# Editing a nanobody against a thioredoxin

The target is a thioredoxin from an unclassified Bacillota bacterium, possibly one domain of the full protein: MKNKVMILENESQFHQMMETQNTFIMYFTTPDCGVCKVLYPRLLELHKGFDYSLLKIDASTFTELSGQYLVFAVPTVLIIHDKKEVLRESRYIDFNKIDRLLNLLSD

The starting binder is a 116-residue nanobody: QVQLVESGGGLVQPRGSLRLSCAASGFLDEIDFMSWYRQAPGKEREMVSTIFIEYGITNYSDSVKGRFTISRDNAKNTVYLHMNSLKPEDTAVYYCNAEYRGRSPWGQGTQVTVSS

Folding the sequences together gives this model.
């Protein structure tokens, strides 16, 4: 799956992404997070410049997955590369840092 | 403000090796990215290698892949460029650059000359 925005519906989708995607972006939200709704369009616009998948995760529904990645606040952006976390931005997300890292990973 | 000092440049024969150093005046963990650039006479400055300090993720320009390695030593607040299999086309002034808190300071550069 390339350059795809997905809303997580079950944990098997996440496991498939980990097995098939070398690099992808996770965006943790909740339905009642106003800041998450305001920042999501900016993340989408940034993401259009890259071929990486963006996975939107409701942290209130996927509590075990959120716990696994130590996501205790929303919004949180994680970047996974080579099956490892390589960026974490929470609450006051530094979009310039995200853009810079995605460019670095794209070569 | 972070200040950067490059060292280790010099004259070397083809297929030789050099190690460049970039010492930062602050702690490396406050810096997001450190990069090596180079500028040959009459050419534009070009990226050589970058390291994302927090996670140690690196990349390289195609012209140096397999020959150059970027690394860091947090205890010394220093980033290195290990250059092997040097070619005359690697001759340039090598600059260190840091990116942090919306700032992007540069060092003064160190000359690398690969003789023919």
């Amino acid at each position: 799956m390339k350059n795809k925005v997905m809303i997580l519906e079950n944990e098997s989708q996440f496991h498939q992404m980990m097995e098939t995607q070398n690099t992808f972006i996770m965006y943790f939200t909740t339905p009642d997070c106003g800041v998450c709704k305001v920042l999501y369009p900016r993340l989408l616009e940034l993401h259009k410049g890259f071929d990486y998948s963006l996975l939107k995760i409701d942290a209130s529904t996927f509590t075990e997955l959120s716990g696994q990645y130590l996501v205790f606040a929303v919004p949180t952006v994680l970047i996974i590369h080579d099956k490892k976390e390589v960026l974490r931005e929470s609450r006051y997300i530094d979009f310039n840092k995200i853009d810079r890292l995605l460019n670095l990973l794209s070569d | 403000q972070v200040q950067l000092v490059e060292s280790g440049g010099g004259l070397v024969q083809p297929r030789g090796s050099l190690r460049l150093s970039c010492a930062a005046s602050g702690f490396l963990d406050e810096i997001d990215f450190m990069s090596w650039y180079r500028q040959a006479p009459g050419k534009e400055r070009e990226m050589v290698s970058t390291i994302f300090i927090e996670y140690g993720i690196t990349n390289y320009s195609d012209s140096v892949k397999g020959r150059f390695t970027i690394s860091r030593d947090n205890a010394k607040n220093t980033v290195y460029l290990h250059m092997n299999s040097l070619k005359p086309e690697d001759t340039a002034v090598y600059y260190c650059n840091a990116e942090y808190r919306g700032r992007s300071p540069w060092g003064q550069g160190t000359q690398v000359t690969v003789s023919s």

Residues are numbered sequentially along each chain, not by an antibody scheme. The site on the target combines a helical stretch (K97, R100, L101, N103, L104, L105), strand residues (H81, V86, L87) and the loop residues D94 and D107. It presents hydrophobic side chains alongside charges of both signs.

Every structure and outcome here is a computed prediction, and nothing has been measured in a lab. Each trial edits the best design so far, called the parent sequence, and is compared with it.

## Trial 1: D32S

The binder's D32, in CDR1, rests against the target's K97 and forms a salt bridge with it, while also lying near the like-charged target residue D94. With D32S, the binder is predicted to end up binding far worse.

The variant has no reliable placement on the target. Serine removes any repulsion from D94, but the salt bridge it gives up is probably worth much more. The edit is dropped.

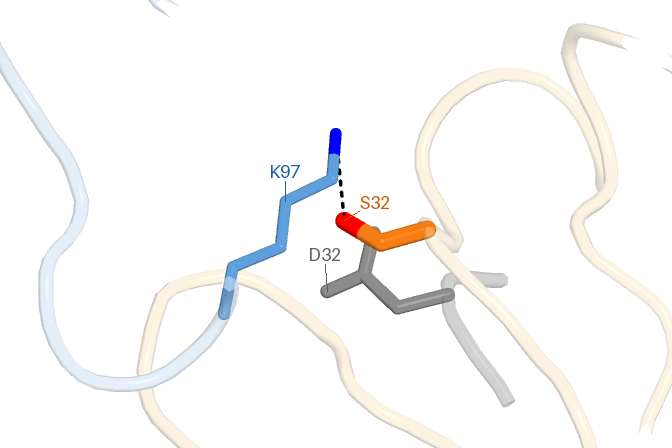
D32S beside target K97, with the old side chain in gray, the new one in orange and target residues in blue. Throughout, dashed lines are the polar contacts of just the one model drawn; the description keeps to bonds found in a majority of the models.

## Trial 2: N59M

In CDR2, the binder's N59 lies against target L104 and hydrogen bonds to its backbone. After N59M, the predicted affinity is much lower.

Again, no convincing complex emerges. This spot may need a compact polar side chain, whereas methionine is long and nonpolar. N59 stays.

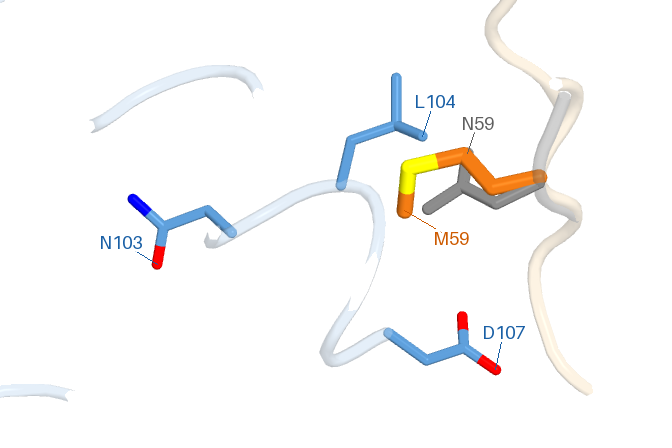
N59M with target N103, L104 and D107, the variant superimposed on the parent's pose.

## Trial 3: M34L and Y55A

The binder's M34, in CDR1, has no consistent contact with the target, while Y55, in CDR2, leans on target E85 and V86. Predicted affinity after M34L and Y55A stands above that of the parent sequence.

L34 also stays out of the interface, and A55 touches V86 alone. Removing the bulky ring may let CDR2 settle against the strand, or leucine may improve the nanobody's internal packing. The trial cannot separate these possibilities, and both edits are carried forward.

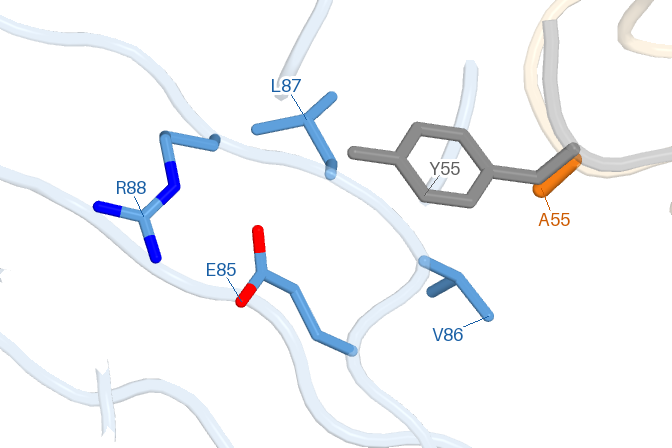
Y55A with target E85, V86, L87 and R88.

## Trial 4: I57M

The binder's I57, in CDR2, now sits against a hydrophobic patch of target V86, L104 and L105. The I57M variant is predicted to bind less strongly.

M57 keeps V86 and L105, leaves L104 and reaches target H81 and L101, while binder F33 picks up target K97. These wider contacts do not explain the decline, though holding a flexible methionine still may cost more than it returns. The edit is discarded.

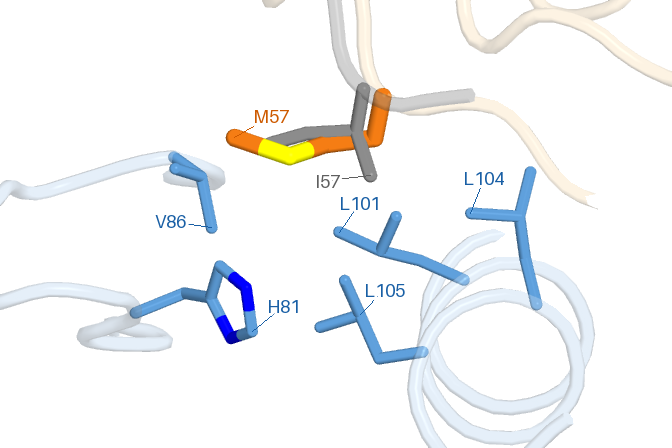
I57M among target H81, V86, L101, L104 and L105.

## Trial 5: D32E and S35D

Binder D32 pairs with target K97, and S35, also in CDR1, only grazes target R100. With D32E and S35D together, the binder ends up with worse predicted binding.

D35 gains a salt bridge to R100, but E32 loses contact with K97 and remains near the negative D94. Glutamate's extra length may misplace its charge, or aspartate may fit poorly at 35. Neither edit can be blamed alone, and neither is kept.

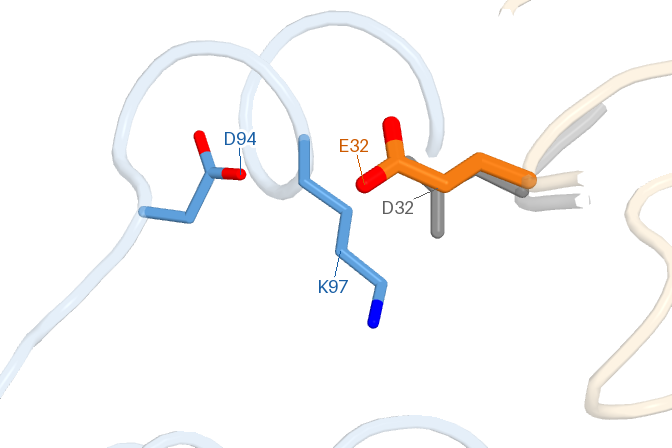
D32E with target D94 and K97.

## Trial 6: T50S

The binder's T50, in CDR2, is in contact with target L104. After T50S, the computed affinity is higher.

S50 gives up that contact and hydrogen bonds to target R100 instead. Serine retains threonine's hydroxyl without its methyl group, which plausibly frees the hydroxyl to meet the arginine. T50S joins the parent sequence.

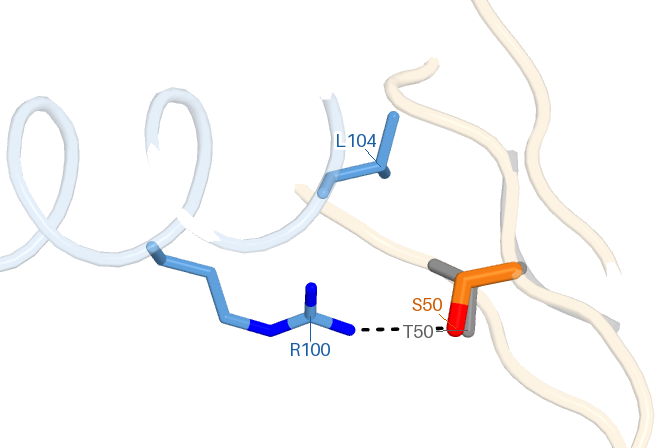
T50S with target R100 and L104.

## Trial 7: S35K

In the updated parent sequence, binder S35 also hydrogen bonds to target R100. Modelled affinity after S35K falls far below that of the parent.

K35 puts a positive charge beside the arginine, and the bond from binder S50 to R100 disappears too. Crowding and repulsion probably combine to disrupt this polar cluster, so S35 remains.

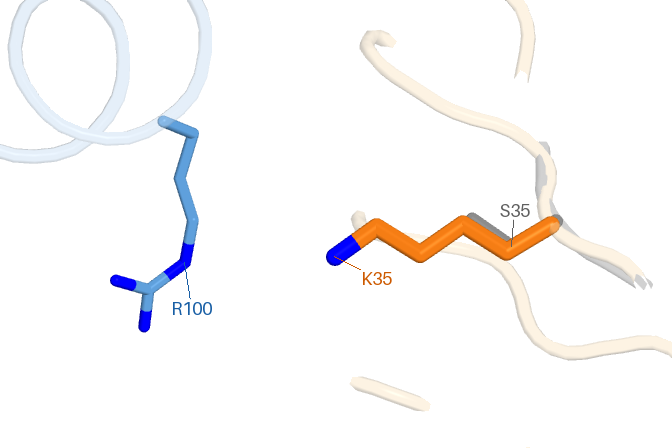
S35K next to target R100.

## Trial 8: F33M

The binder's F33, in CDR1, nestles among target K97, R100, L101 and L104. The F33M variant is expected to bind far less strongly.

It yields no dependable bound arrangement. A flat, rigid ring can cover both the leucines and the nonpolar stems of lysine and arginine, and methionine likely cannot supply that shape. F33 is retained.

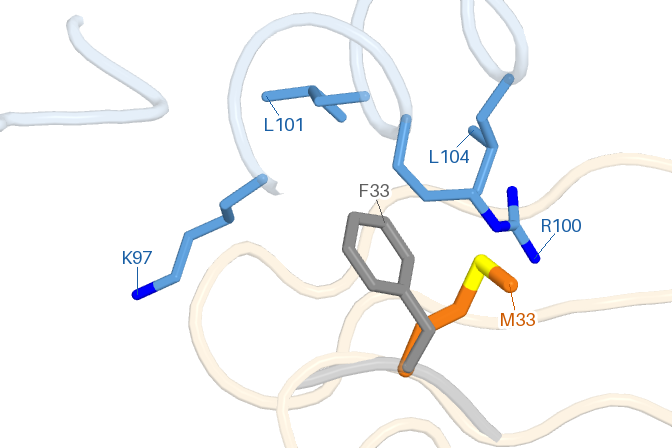
F33M with target K97, R100, L101 and L104, the variant superimposed on the parent's pose.

## Trial 9: I57L

Binder I57 still rests on target V86, L104 and L105. With I57L, the binder is expected to end up binding better.

L57 lies against target H81 and V86, and binder N59 gains a contact with target D107. Leucine branches farther from the backbone than isoleucine and is less flexible than methionine, which may suit the strand side of the patch. The comparison with methionine suggests that fit matters more than reach. I57L is carried forward.

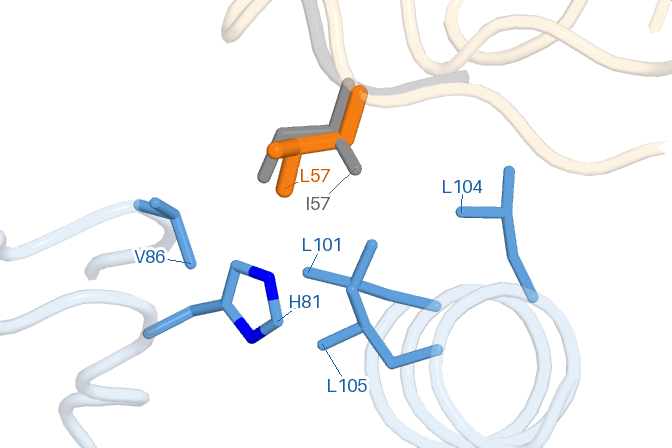
I57L among target H81, V86, L101, L104 and L105.

## Trial 10: I51V

The binder's I51, in CDR2, just brushes target L104. After I51V, the predicted affinity is about the same.

V51 makes the same glancing contact, so the lost carbon seems to matter little to the interface. With no clear gain, the parent sequence keeps I51.

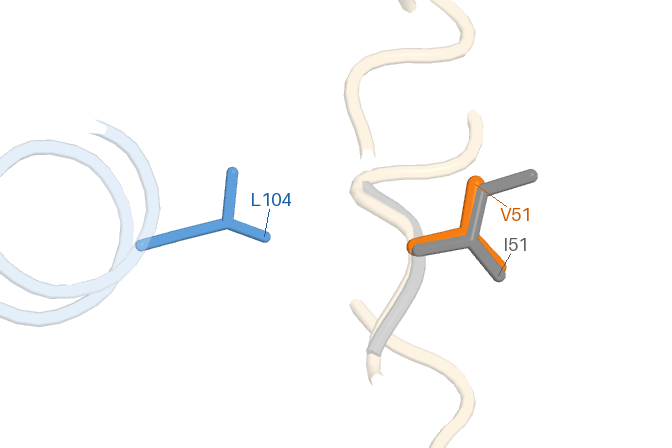
I51V near target L104.

## Trial 11: S104N

The binder's own residue 104 is a serine in CDR3 with no lasting target contact. Computed affinity after S104N stands roughly level with that of the parent sequence.

N104 does not engage the target either, which likely explains why this polar swap has little effect. It is not adopted.

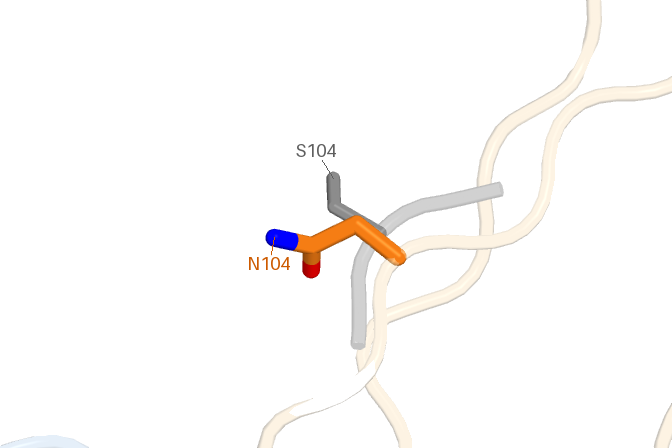
S104N on the binder, with no target residue close enough to draw.

## Trial 12: D32R

This edit reverses the charge of binder D32, the salt-bridge partner of target K97 and a neighbor of target D94. The D32R variant is predicted to bind much less strongly.

The nanobody docks differently, with R32 only skimming target H81, L104 and L105. Arginine could in principle pair with D94, but it would also repel K97. Together with D32S, this suggests that K97 sets the charge preference here. D32 stays.

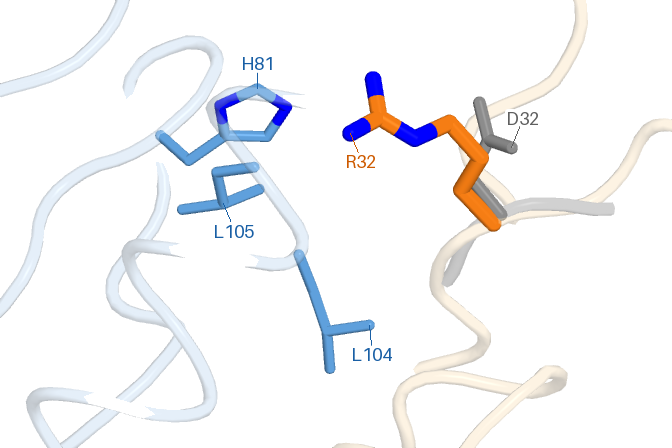
D32R with target H81, L104 and L105, the old binder superimposed on the new pose.

## Trial 13: E54P and T58I

In CDR2, binder E54 forms a salt bridge with target K97, and T58 makes light contact with target L104. With E54P and T58I, the binder ends up binding worse in the prediction.

P54 has no stable target contact, and I58 still only grazes L104. Elsewhere, binder F52 leaves target K97, L57 leaves target H81, and D32 is no longer close to target D94. Losing the salt bridge and constraining the loop with proline are plausible causes, but T58I may contribute. Both edits are dropped.

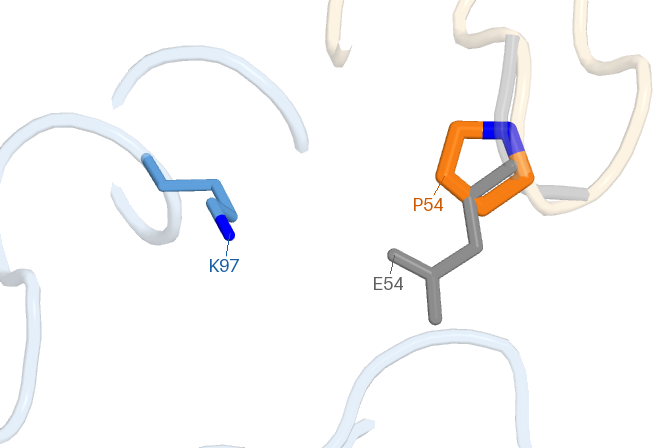
E54P beside target K97.

## Trial 14: S35Y

Binder S35 shares target R100 with S50, each through a hydrogen bond. After S35Y, the expected affinity is far lower.

Y35 hardly meets R100, and the S50 bond is lost, as it is with lysine. Since tyrosine is uncharged, bulk alone may be enough to upset the arrangement. The parent sequence is unchanged.

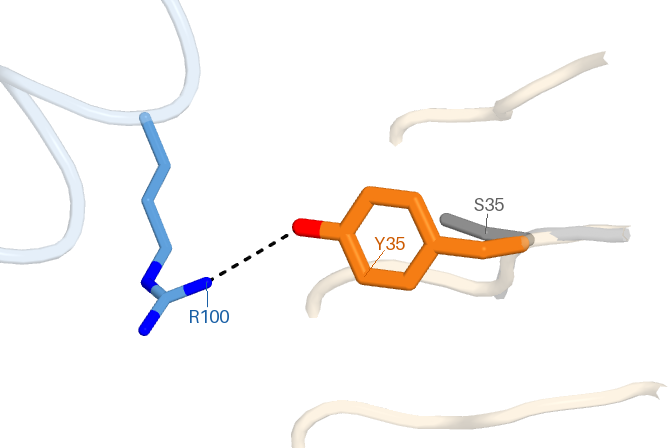
S35Y next to target R100.

## Trial 15: S50Y and N59H

Binder S50 hydrogen bonds to target R100, while N59 now rests against target L104 and D107. Predicted affinity after S50Y and N59H stands far below that of the parent sequence.

No trustworthy docking is found. Both edits put rings where smaller polar side chains sat, so crowding is a reasonable guess, though either could be responsible. Neither is kept.

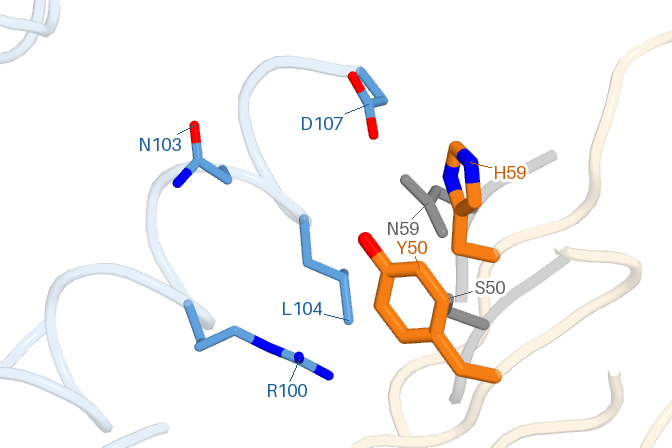
N59H and S50Y with target R100, N103, L104 and D107.

## Trial 16: N59L

This time binder N59, against target L104 and D107, is changed alone. The N59L variant is predicted to bind far less strongly.

Its position on the target is unresolved. Leucine is close to asparagine in size, so this result and N59M point toward a need for polarity, perhaps because D107 is so near. N59 stays.

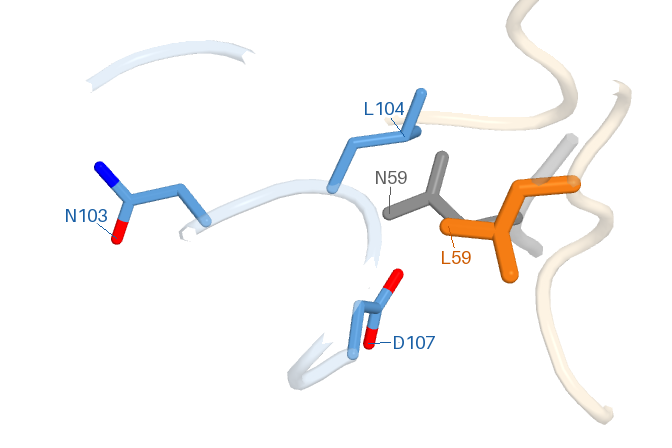
N59L with target N103, L104 and D107.

## The final design

The best design is the parent sequence from trial 9, carrying M34L, T50S, Y55A and I57L. It is predicted to bind far better than the start, and its interface is modelled with confidence.

Its sequence is: QVQLVESGGGLVQPRGSLRLSCAASGFLDEIDFLSWYRQAPGKEREMVSSIFIEAGLTNYSDSVKGRFTISRDNAKNTVYLHMNSLKPEDTAVYYCNAEYRGRSPWGQGTQVTVSS

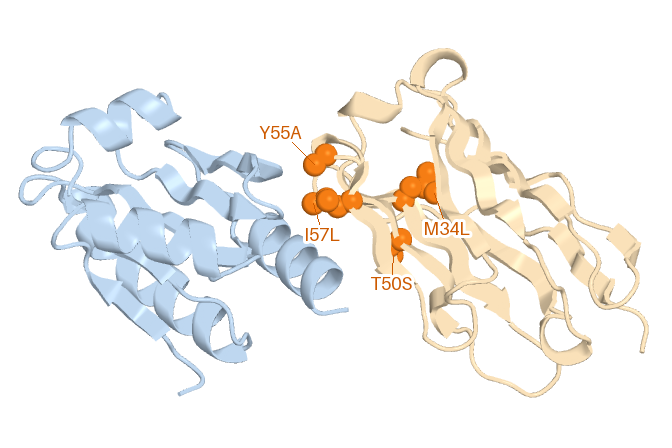
The whole final complex, with the target in pale blue, the binder in pale orange and side chains that differ from the start as orange spheres.

## What this target wants from a binder

The predictions favor acidic partners for the target's basic helix residues. Binder D32 and E54 pair with K97, with the strongest evidence for aspartate at 32. Target R100 takes a salt bridge from binder E99, which is never varied, and hydrogen bonds from small serines at 35 and 50.

For the hydrophobic surface, they favor phenylalanine at binder position 33, against target R100, L101 and L104, with the untested F52 covering target K97 and L101. On the strand, leucine at binder position 57 meets target H81 and V86, and alanine at 55 is enough to touch V86. Asparagine is preferred at binder position 59, beside target L104 and D107.

The changes to avoid are removing or reversing the charge at binder position 32, adding bulk at 35, using methionine at 33 or 57, and putting a nonpolar side chain at 59. Conservative swaps at binder positions 51 and 104 make little predicted difference.